The target was ribosome hibernation promoting factor from Coxiella: MHIQMTGQGVDISPALRELTEKKLHRIQPCRDEISNIHIIFHINKLKKIVDANVKLPGSTINAQAESDDMYKTVDLLMHKLETQLSKYKAKKGDHR

The starting antibody Fv, with its heavy chain (HC) and light chain (LC) each numbered sequentially, was: VH: QITLKESGPTLVKPTQTLTLTCTVSGFSVKDFDVHWIRQPPGKALEWLGVIEYDGDKNYNAAFMSRLTITKDNSKNQVVLTMNNMDPVDTATYYCARALPSEAYLDYWGQGTLVTVSS VL: DIQMTQSPSSLSASVGDRVTITCKASQDVSDKLAWYQQKPGKAPKLLIYDAYYRETGVPDRFSGSGYGTDFTFTISSLQPEDIATYFCQQGYSTTWTFGQGTKLEIK

The two are predicted to dock like this:
């Protein structure tokens, strides 16, 4: 799994990078199938926003979260990603 | 390598003010939360408080009337000040790191024993 | 404050045994529960965070489970180096609290 992080108009602190990496590495659904994850941090007015683009075999998952605190937003994003990855796994795991 | 080290006096008389300094290396106190915890000999750990990366503070209500936590980002130091020390405050004092918004302490200092006696 | 009560307060077990320690919170702490190991004269070491996840470098014989108020810590096969006191800690409320500890000895 290759992780790329981009700050759009914001600095990515060492703590934000470390937290984001730690949470991404603990994602359970389909972890071995993920080739690339791109995380984008940005701010719109007072909202701290994090976008994720996840590359899977034959698919791409996009998720976004926002809150008043960038560290909280990372946690919210991880929940959304896990939900979408579980849906991807369920579709792939149909009877064959 | 991430380290935290507590320094200050090891003996304090009752009613005096304790000042302990946590000096950190391998990370910056401007980016991470630093907590203070103590452990009386043979007893449970007691959480004292935190200074967060952005300077916000939270104190254990049991200590908040006599406890102050400050930091100096340029020196990479966090300072604990505890007024009106009593023999029951004899403990090993630790500083420890947390990632912002996380609920656990991933790196701890070695601790320093502070004895409060006449 | 949220009270954290550990059971048992102490136990003695043989190498290879499965060891289970429980931690009960007086109020809901969600999954904001950590487990620490403390050897004599040393600072605590983080083993499990968010109730389930092993910290980097922690052997897989250590595991955690639970949610809300009831939490379990397990050593699947006890090793001689596991002699220590084990603590749970909640970080859900603004005041963090620790369990009283469980002293583990090897027969």
């Amino acid at each position: 799994m290759h992780i790329q992080m981009t700050g759009q108009g914001v600095d990515i602190s060492p703590a934000l990078r470390e937290l984001t990496e730690k949470k991404l590495h603990r994602i359970q659904p389909c972890r071995d199938e993920i080739s690339n994850i791109h995380i984008i941090f940005h701010i719109n007015k007072l909202k701290k926003i994090v976008d994720a683009n996840v590359k899977l075999p034959g698919s791409t998952i996009n998720a976004q979260a926002e809150s008043d605190d960038m560290y909280k937003t990372v946690d919210l994003l991880m929940h959304k990603l896990e939900t979408q990855l579980s849906k991807y796994k369920a579709k792939k795991g149909d009877h064959r | 390598q991430i380290t935290l080290k507590e320094s200050g006096p090891t003996l304090v008389k009752p009613t005096q003010t304790l000042t302990l300094t946590c000096t950190v290396s391998g990370f910056s106190v401007k980016d991470f939360d630093v907590h203070w915890i103590r452990q009386p000999p043979g007893k449970a750990l007691e959480w004292l408080g935190v200074i967060e990366y952005d300077g916000d503070k939270n104190y254990n209500a049991a200590f908040m009337s006599r406890l102050t936590i400050t930091k100096d980002n340029s020196k990479n130091q966090v300072v604990l000040t505890m007024n009106n020390m009593d023999p029951v405050d004899t403990a090993t004092y630790y500083c420890a790191r947390a990632l912002p918004s996380e609920a656990y302490l991933d790196y701890w200092g070695q601790g320093t024993l502070v004895t409060v006696s006449s | 404050d949220i009270q954290m009560t550990q059971s048992p307060s102490s136990l003695s077990a043989s190498v290879g045994d499965r060891v289970t320690i429980t931690c009960k919170a007086s109020q809901d702490v969600s999954d904001k529960l950590a487990w620490y190991q403390q050897k004599p004269g040393k600072a605590p070491k983080l083993l499990i965070y968010d109730a389930y996840y092993r910290e980097t470098g922690v052997p897989d014989r250590f595991s955690g489970s639970g949610y809300g108020t009831d939490f379990t810590f397990t050593i699947s096969s006890l090793q001689p180096e596991d002699i220590a006191t084990y603590f749970c800690q909640q970080g859900y409320s603004t005041t963090w609290t620790f369990g009283q500890g469980t002293k583990l000895e090897i027969k």

All structures and binding effects described here were computed, and would need confirming by experiment.

## Step 1: HC 101, HC 104, LC 55

HC Ser101 to Thr, HC Tyr104 to Asn and LC Glu55 to Arg were together predicted to impair binding severely. HC Thr101 rested against target Tyr71 but lost serine's hydrogen bond to target Asp69. Target Lys22 lost its hydrogen bond with HC Tyr104 and its salt bridge with LC Glu55, and a new bridge to HC Glu102 apparently could not compensate.

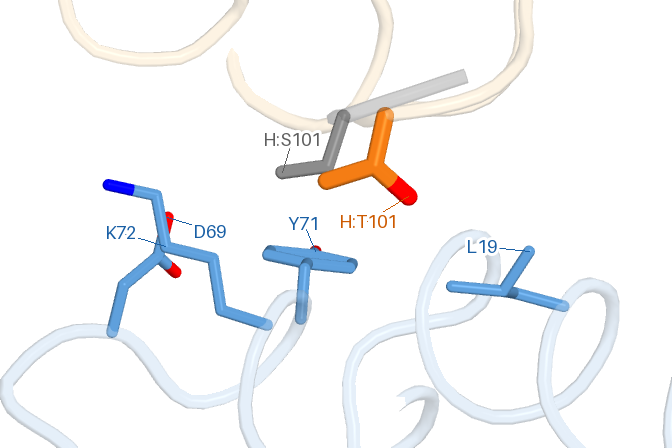
HC Ser101 to Thr, old side chain gray and new orange, with target Leu19, Asp69, Tyr71 and Lys72 in blue. These views use one predicted model apiece and draw its polar contacts as dashes; only those that persist from model to model count as bonds in the text.

## Step 2: HC 102

HC Glu102 to Gln left predicted binding essentially unchanged and was not kept. Glutamine still touched target Leu19, but replaced the salt bridge to target Lys23 with hydrogen bonds to that lysine and target Asp75. LC Asp50 also picked up the lysine, perhaps offsetting the lost charge pair.

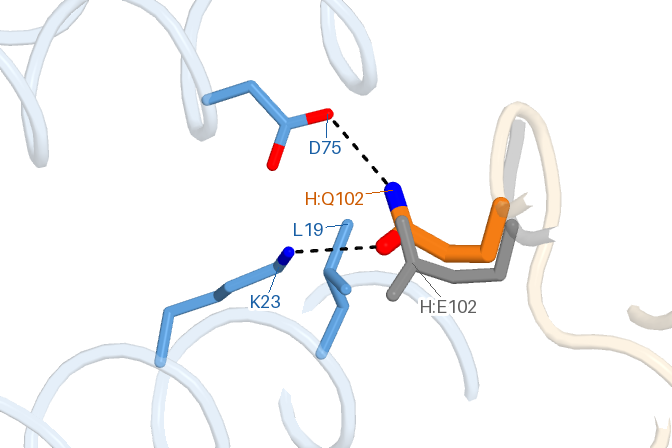
HC Glu102 to Gln, with target Leu19, Lys23 and Asp75.

## Step 3: HC 101

For HC Ser101 to Phe alone, the predicted effect was strongly negative. No reliable binding arrangement emerged, so new contacts could not be read. Phenylalanine cannot make serine's hydrogen bond to target Asp69, and its ring may have been too bulky.

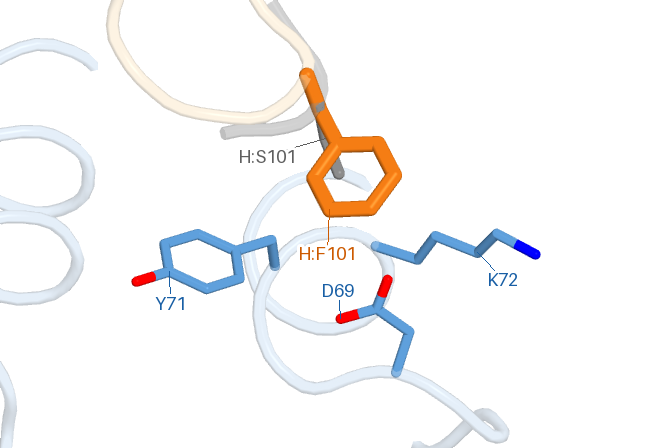
HC Ser101 to Phe, with target Asp69, Tyr71 and Lys72.

## Step 4: HC 31, 99, 102

Combining HC Asp31 to Met, Leu99 to Trp and Glu102 to Trp was expected to reduce affinity sharply. The antibody's placement became uncertain. Two tryptophans may have crowded target Leu19, which both replaced residues had touched, and neither could form a salt bridge with target Lys23.

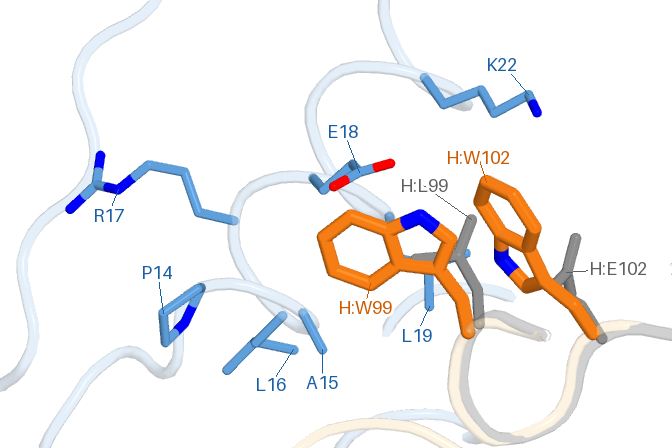
HC Leu99 to Trp and Glu102 to Trp, overlaid on the earlier pose near target Glu18, Leu19 and Lys22.

## Step 5: HC 102, LC 53, LC 55

The variant with HC Glu102 to Tyr, LC Tyr53 to Gln and LC Glu55 to Thr was far inferior by the score. It could not be positioned reliably. Removing the acidic partners of target Lys22 and Lys23, along with the ring against target Arg26, was a plausible cause.

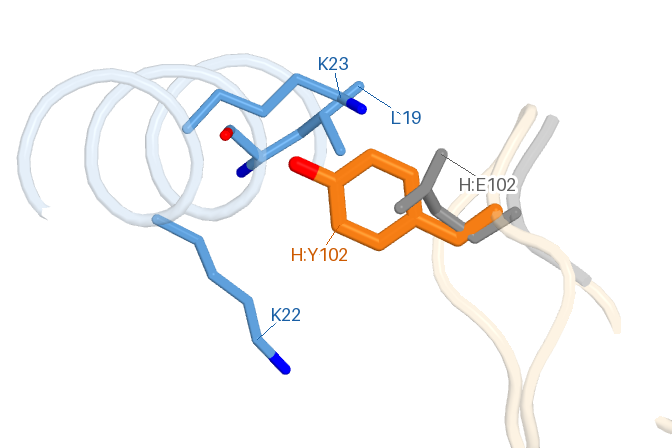
HC Glu102 to Tyr, overlaid on the earlier pose near target Leu19, Lys22 and Lys23.

## Step 6: HC 101, 102, 104

HC Ser101 to Ile, Glu102 to Tyr and Tyr104 to Asp were predicted to destabilize the complex greatly. The new geometry was unresolved. The original residues had bonded to target Asp69, Lys23 and Lys22, respectively, so the third heavy-chain binding loop, CDR-H3, probably lost much of its polar anchoring.

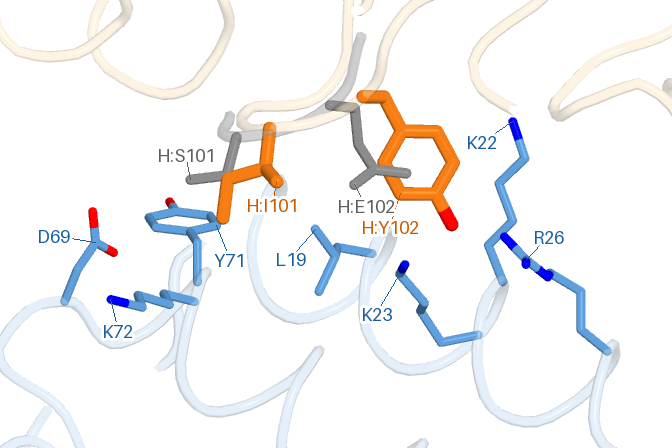
HC Glu102 to Tyr and Ser101 to Ile, with target Leu19, Lys23, Asp69 and Tyr71.

## Step 7: HC 31, 100, 106

With HC Asp31 to His, Pro100 to Tyr and Asp106 to Trp, the predicted effect was heavily negative. No dependable pose remained. Any relief of repulsion between HC Asp106 and target Glu18 was apparently outweighed, perhaps by losing the compact proline against target Ala15 and Tyr71.

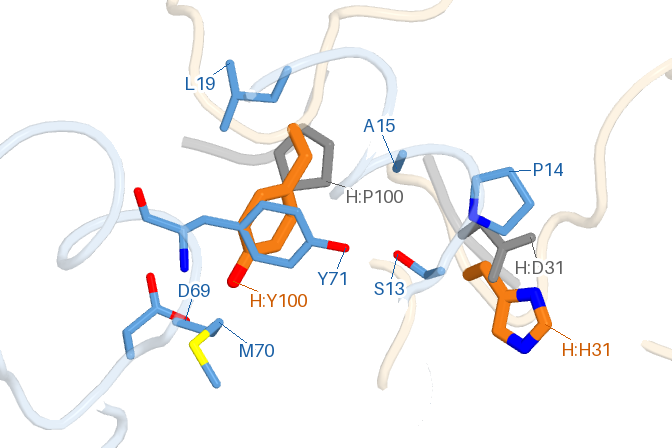
HC Pro100 to Tyr and Asp31 to His, overlaid on the earlier pose near target Pro14, Ala15 and Tyr71.

## Step 8: HC 32, 100, 104

HC Phe32 to Leu, Pro100 to Met and Tyr104 to Trp were expected to reduce affinity greatly. Their contacts could not be assigned. Staying hydrophobic was seemingly insufficient, as the mutations removed a ring lying against target Ala15 and Glu18, proline's backbone constraint, and the tyrosine bonded to target Lys22.

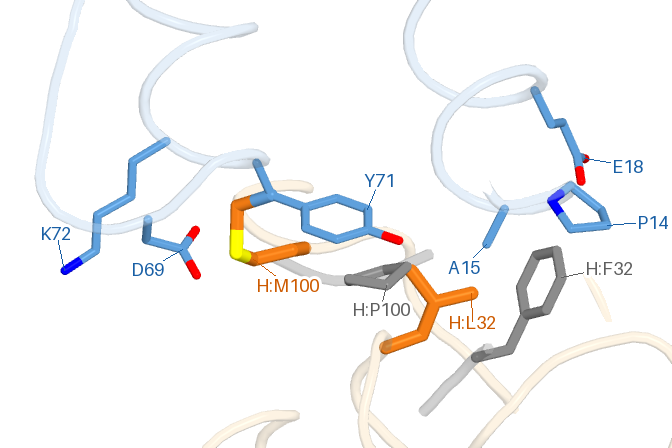
HC Pro100 to Met and Phe32 to Leu, with target Ala15, Glu18 and Tyr71.

## Step 9: HC 99, HC 102, LC 50

Together, HC Leu99 to Asp, HC Glu102 to Trp and LC Asp50 to Arg were predicted to impair binding badly. The pose was uncertain, but the old contacts suggested repulsion: aspartate would sit beside target Glu18, and arginine would face target Arg26 where a salt bridge had been.

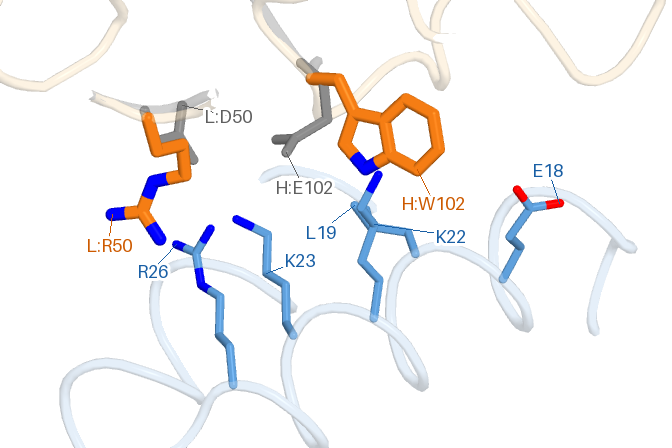
LC Asp50 to Arg and HC Glu102 to Trp, overlaid on the earlier pose near target Leu19, Lys23 and Arg26.

## Step 10: HC 53, 97, 100

HC Tyr53 to Lys, Arg97 to Gln and Pro100 to Leu gave a design far inferior by the score. It had no trustworthy placement. Likely costs were the arginine's salt bridge to target Glu18 and the packing of both other residues against target Tyr71.

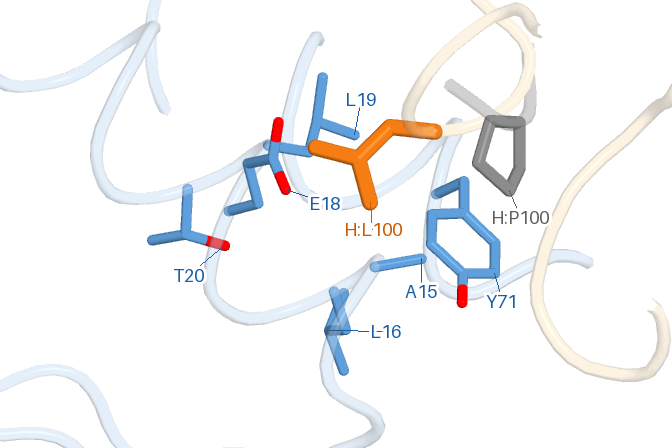
HC Pro100 to Leu, overlaid on the earlier pose near target Ala15, Leu19 and Tyr71.

## Step 11: HC 56, 58, 103

HC Asp56 to Ser, Asn58 to Ser and Ala103 to Ser were predicted to improve binding, and this variant replaced the starting sequence as the working design. None of these positions touched the target consistently before or after, so contacts did not explain the gain.

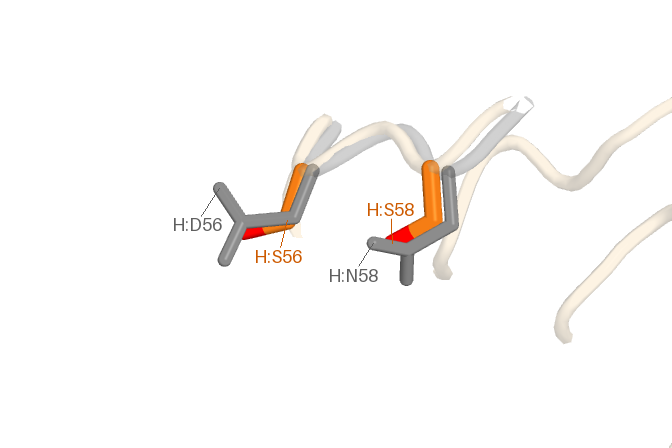
HC Asp56 to Ser and Asn58 to Ser, with no target residue close enough to draw.

## Step 12: HC 97, HC 104, LC 49

Adding HC Arg97 to Tyr, HC Tyr104 to Asp and LC Tyr49 to Trp was predicted to destabilize the complex severely. Although the new arrangement was unclear, the mutations removed the positive partner of target Glu18 and both tyrosines around target Lys22, probably disturbing two neighboring anchors.

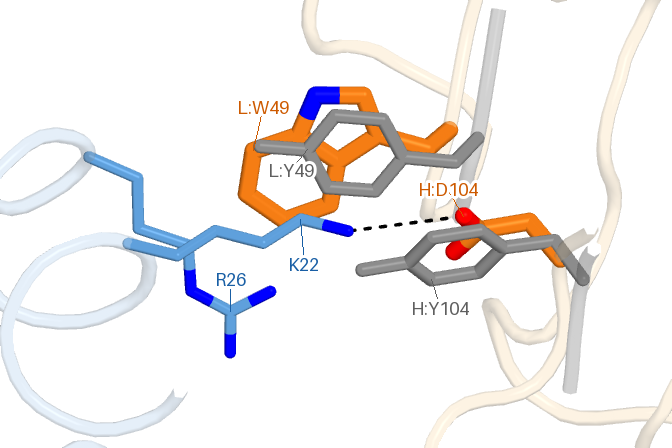
LC Tyr49 to Trp and HC Tyr104 to Asp, with target Lys22 and Arg26.

## Step 13: HC 52

For HC Glu52 to Lys, the predicted effect was positive, and it joined the working design. Neither side chain held a lasting target contact. The charge reversal may have acted through longer-range electrostatics or loop shape, but no direct interaction accounted for it.

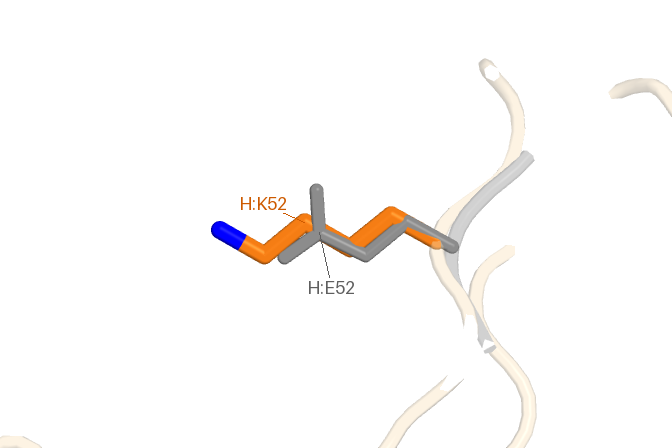
HC Glu52 to Lys, with no target residue near enough to show.

## Step 14: HC 100, HC 101, LC 55

HC Pro100 to Glu, HC Ser101 to Arg and LC Glu55 to Arg were expected to reduce affinity steeply. The complex could not be modelled with confidence. Glutamate probably suited proline's contacts with target Ala15 and Tyr71 poorly, while LC Arg55 would offer target Lys22 a like charge.

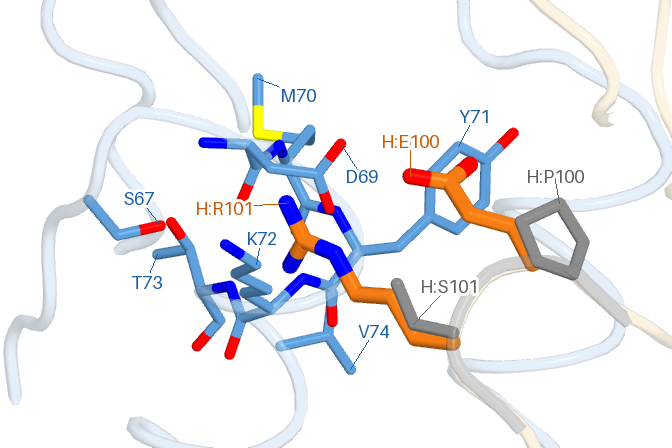
HC Pro100 to Glu and Ser101 to Arg, overlaid on the earlier pose near target Asp69, Tyr71 and Lys72.

## Step 15: HC 32, LC 49, LC 55

With HC Phe32 to Lys, LC Tyr49 to Trp and LC Glu55 to Arg, the variant was far inferior to the working design by the score. Its orientation was unsettled. Likely contributors were losing the phenyl ring against target Pro14, Ala15 and Glu18, and again reversing the charge facing target Lys22.

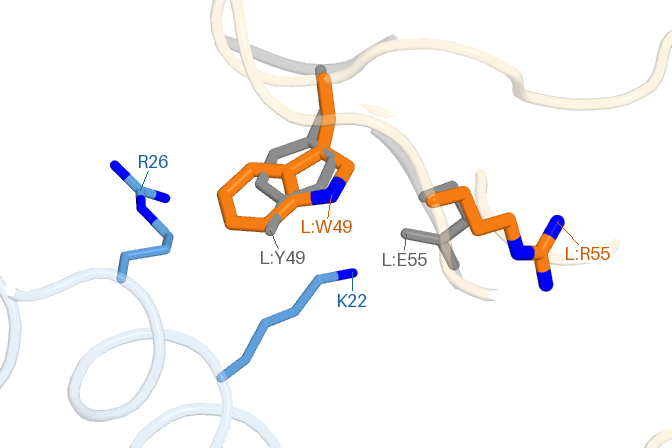
LC Tyr49 to Trp and Glu55 to Arg, overlaid on the earlier pose near target Lys22 and Arg26.

## Step 16: HC 58, 99, 102

HC Ser58 to Asn (a reversion), Leu99 to Phe and Glu102 to Gln were expected to enhance affinity, and all entered the working design. Leucine had touched target Ala15, Glu18 and Leu19, whereas phenylalanine lay across target Glu18, Leu19 and Lys22. Glutamine again traded a salt bridge for hydrogen bonds to target Lys23 and Asp75, and HC 58 remained without a stable contact.

Nearby, LC Asp50 gained a bridge to target Lys23 and HC Ser101 met target Lys72, while HC Phe32 left target Glu18 and HC Tyr53 left target Tyr71. Since glutamine alone had been neutral in step 2, the aromatic ring was a plausible contributor, but no variant isolated it.

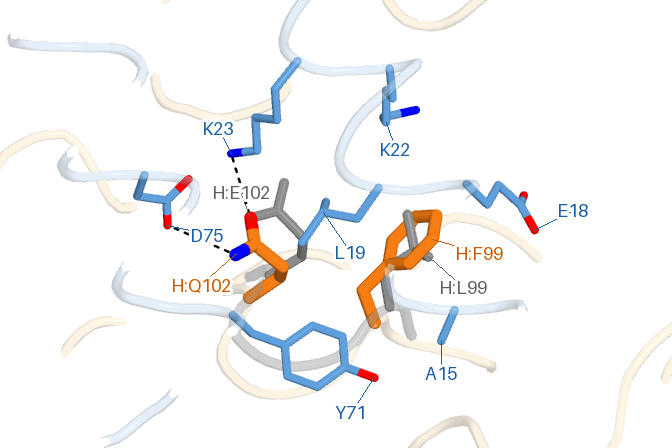
HC Leu99 to Phe and Glu102 to Gln, with target Glu18, Leu19, Lys22, Lys23 and Asp75.

## Step 17: HC 32, 99, 102

HC Phe32 to Tyr, Phe99 to Pro and Gln102 to Glu were predicted to impair binding greatly. Tyrosine added a hydrogen bond to target Glu18, but proline only grazed target Leu19, and HC Ser101 lost its hold on target Asp69 and Lys72. Glutamate regained the bridge to target Lys23 while approaching the like-charged target Asp75. Because glutamate had been tolerated earlier, lost packing seemed the likelier problem.

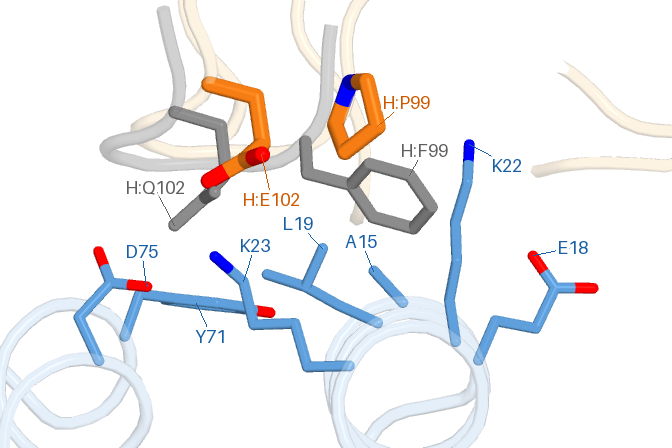
HC Gln102 to Glu and Phe99 to Pro, with target Glu18, Leu19, Lys22, Lys23 and Asp75.

## The final design and the target's preferences

The best design came from step 16 and was far superior to the start by the score. It carried HC Glu52 to Lys, Asp56 to Ser, Leu99 to Phe, Glu102 to Gln and Ala103 to Ser: VH: QITLKESGPTLVKPTQTLTLTCTVSGFSVKDFDVHWIRQPPGKALEWLGVIKYDGSKNYNAAFMSRLTITKDNSKNQVVLTMNNMDPVDTATYYCARAFPSQSYLDYWGQGTLVTVSS VL: DIQMTQSPSSLSASVGDRVTITCKASQDVSDKLAWYQQKPGKAPKLLIYDAYYRETGVPDRFSGSGYGTDFTFTISSLQPEDIATYFCQQGYSTTWTFGQGTKLEIK

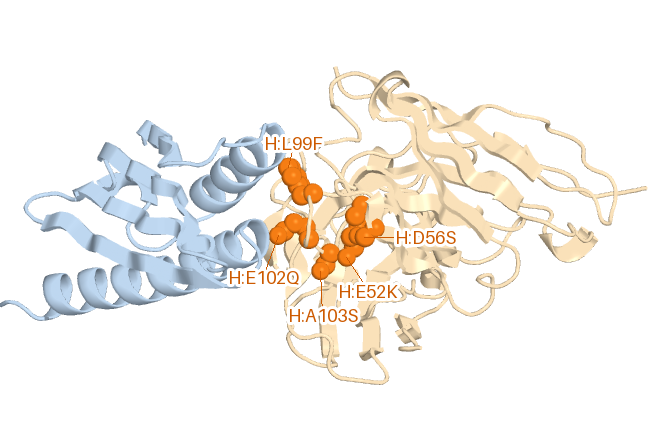
The final complex, target pale blue and binder pale orange, with side chains that differ from the start as orange spheres.

The predictions favored a closely fitted CDR-H3: Arg97 to pair with target Glu18, hydrophobic Phe99 over target Leu19, compact Pro100 against target Tyr71, and small, polar Ser101 for target Asp69. At HC 102, either Gln or Glu suited target Lys23. Beside this loop, HC Asp31 and Phe32 covered target Pro14 and Ala15, while HC Lys52 helped without steady contact.

The target's basic patch of Lys22, Lys23 and Arg26 was best matched by acids at LC 50 and 55, flanked by tyrosines at LC 49, LC 53 and HC 104.

The predictions disfavored bulk at HC 101, where phenylalanine was tested alone. On the less direct evidence of combined mutations, they also argued against positive charges facing the basic patch, replacing HC Arg97, Pro100 or Tyr104, large aromatics at HC 102, and Trp, Asp or Pro at HC 99.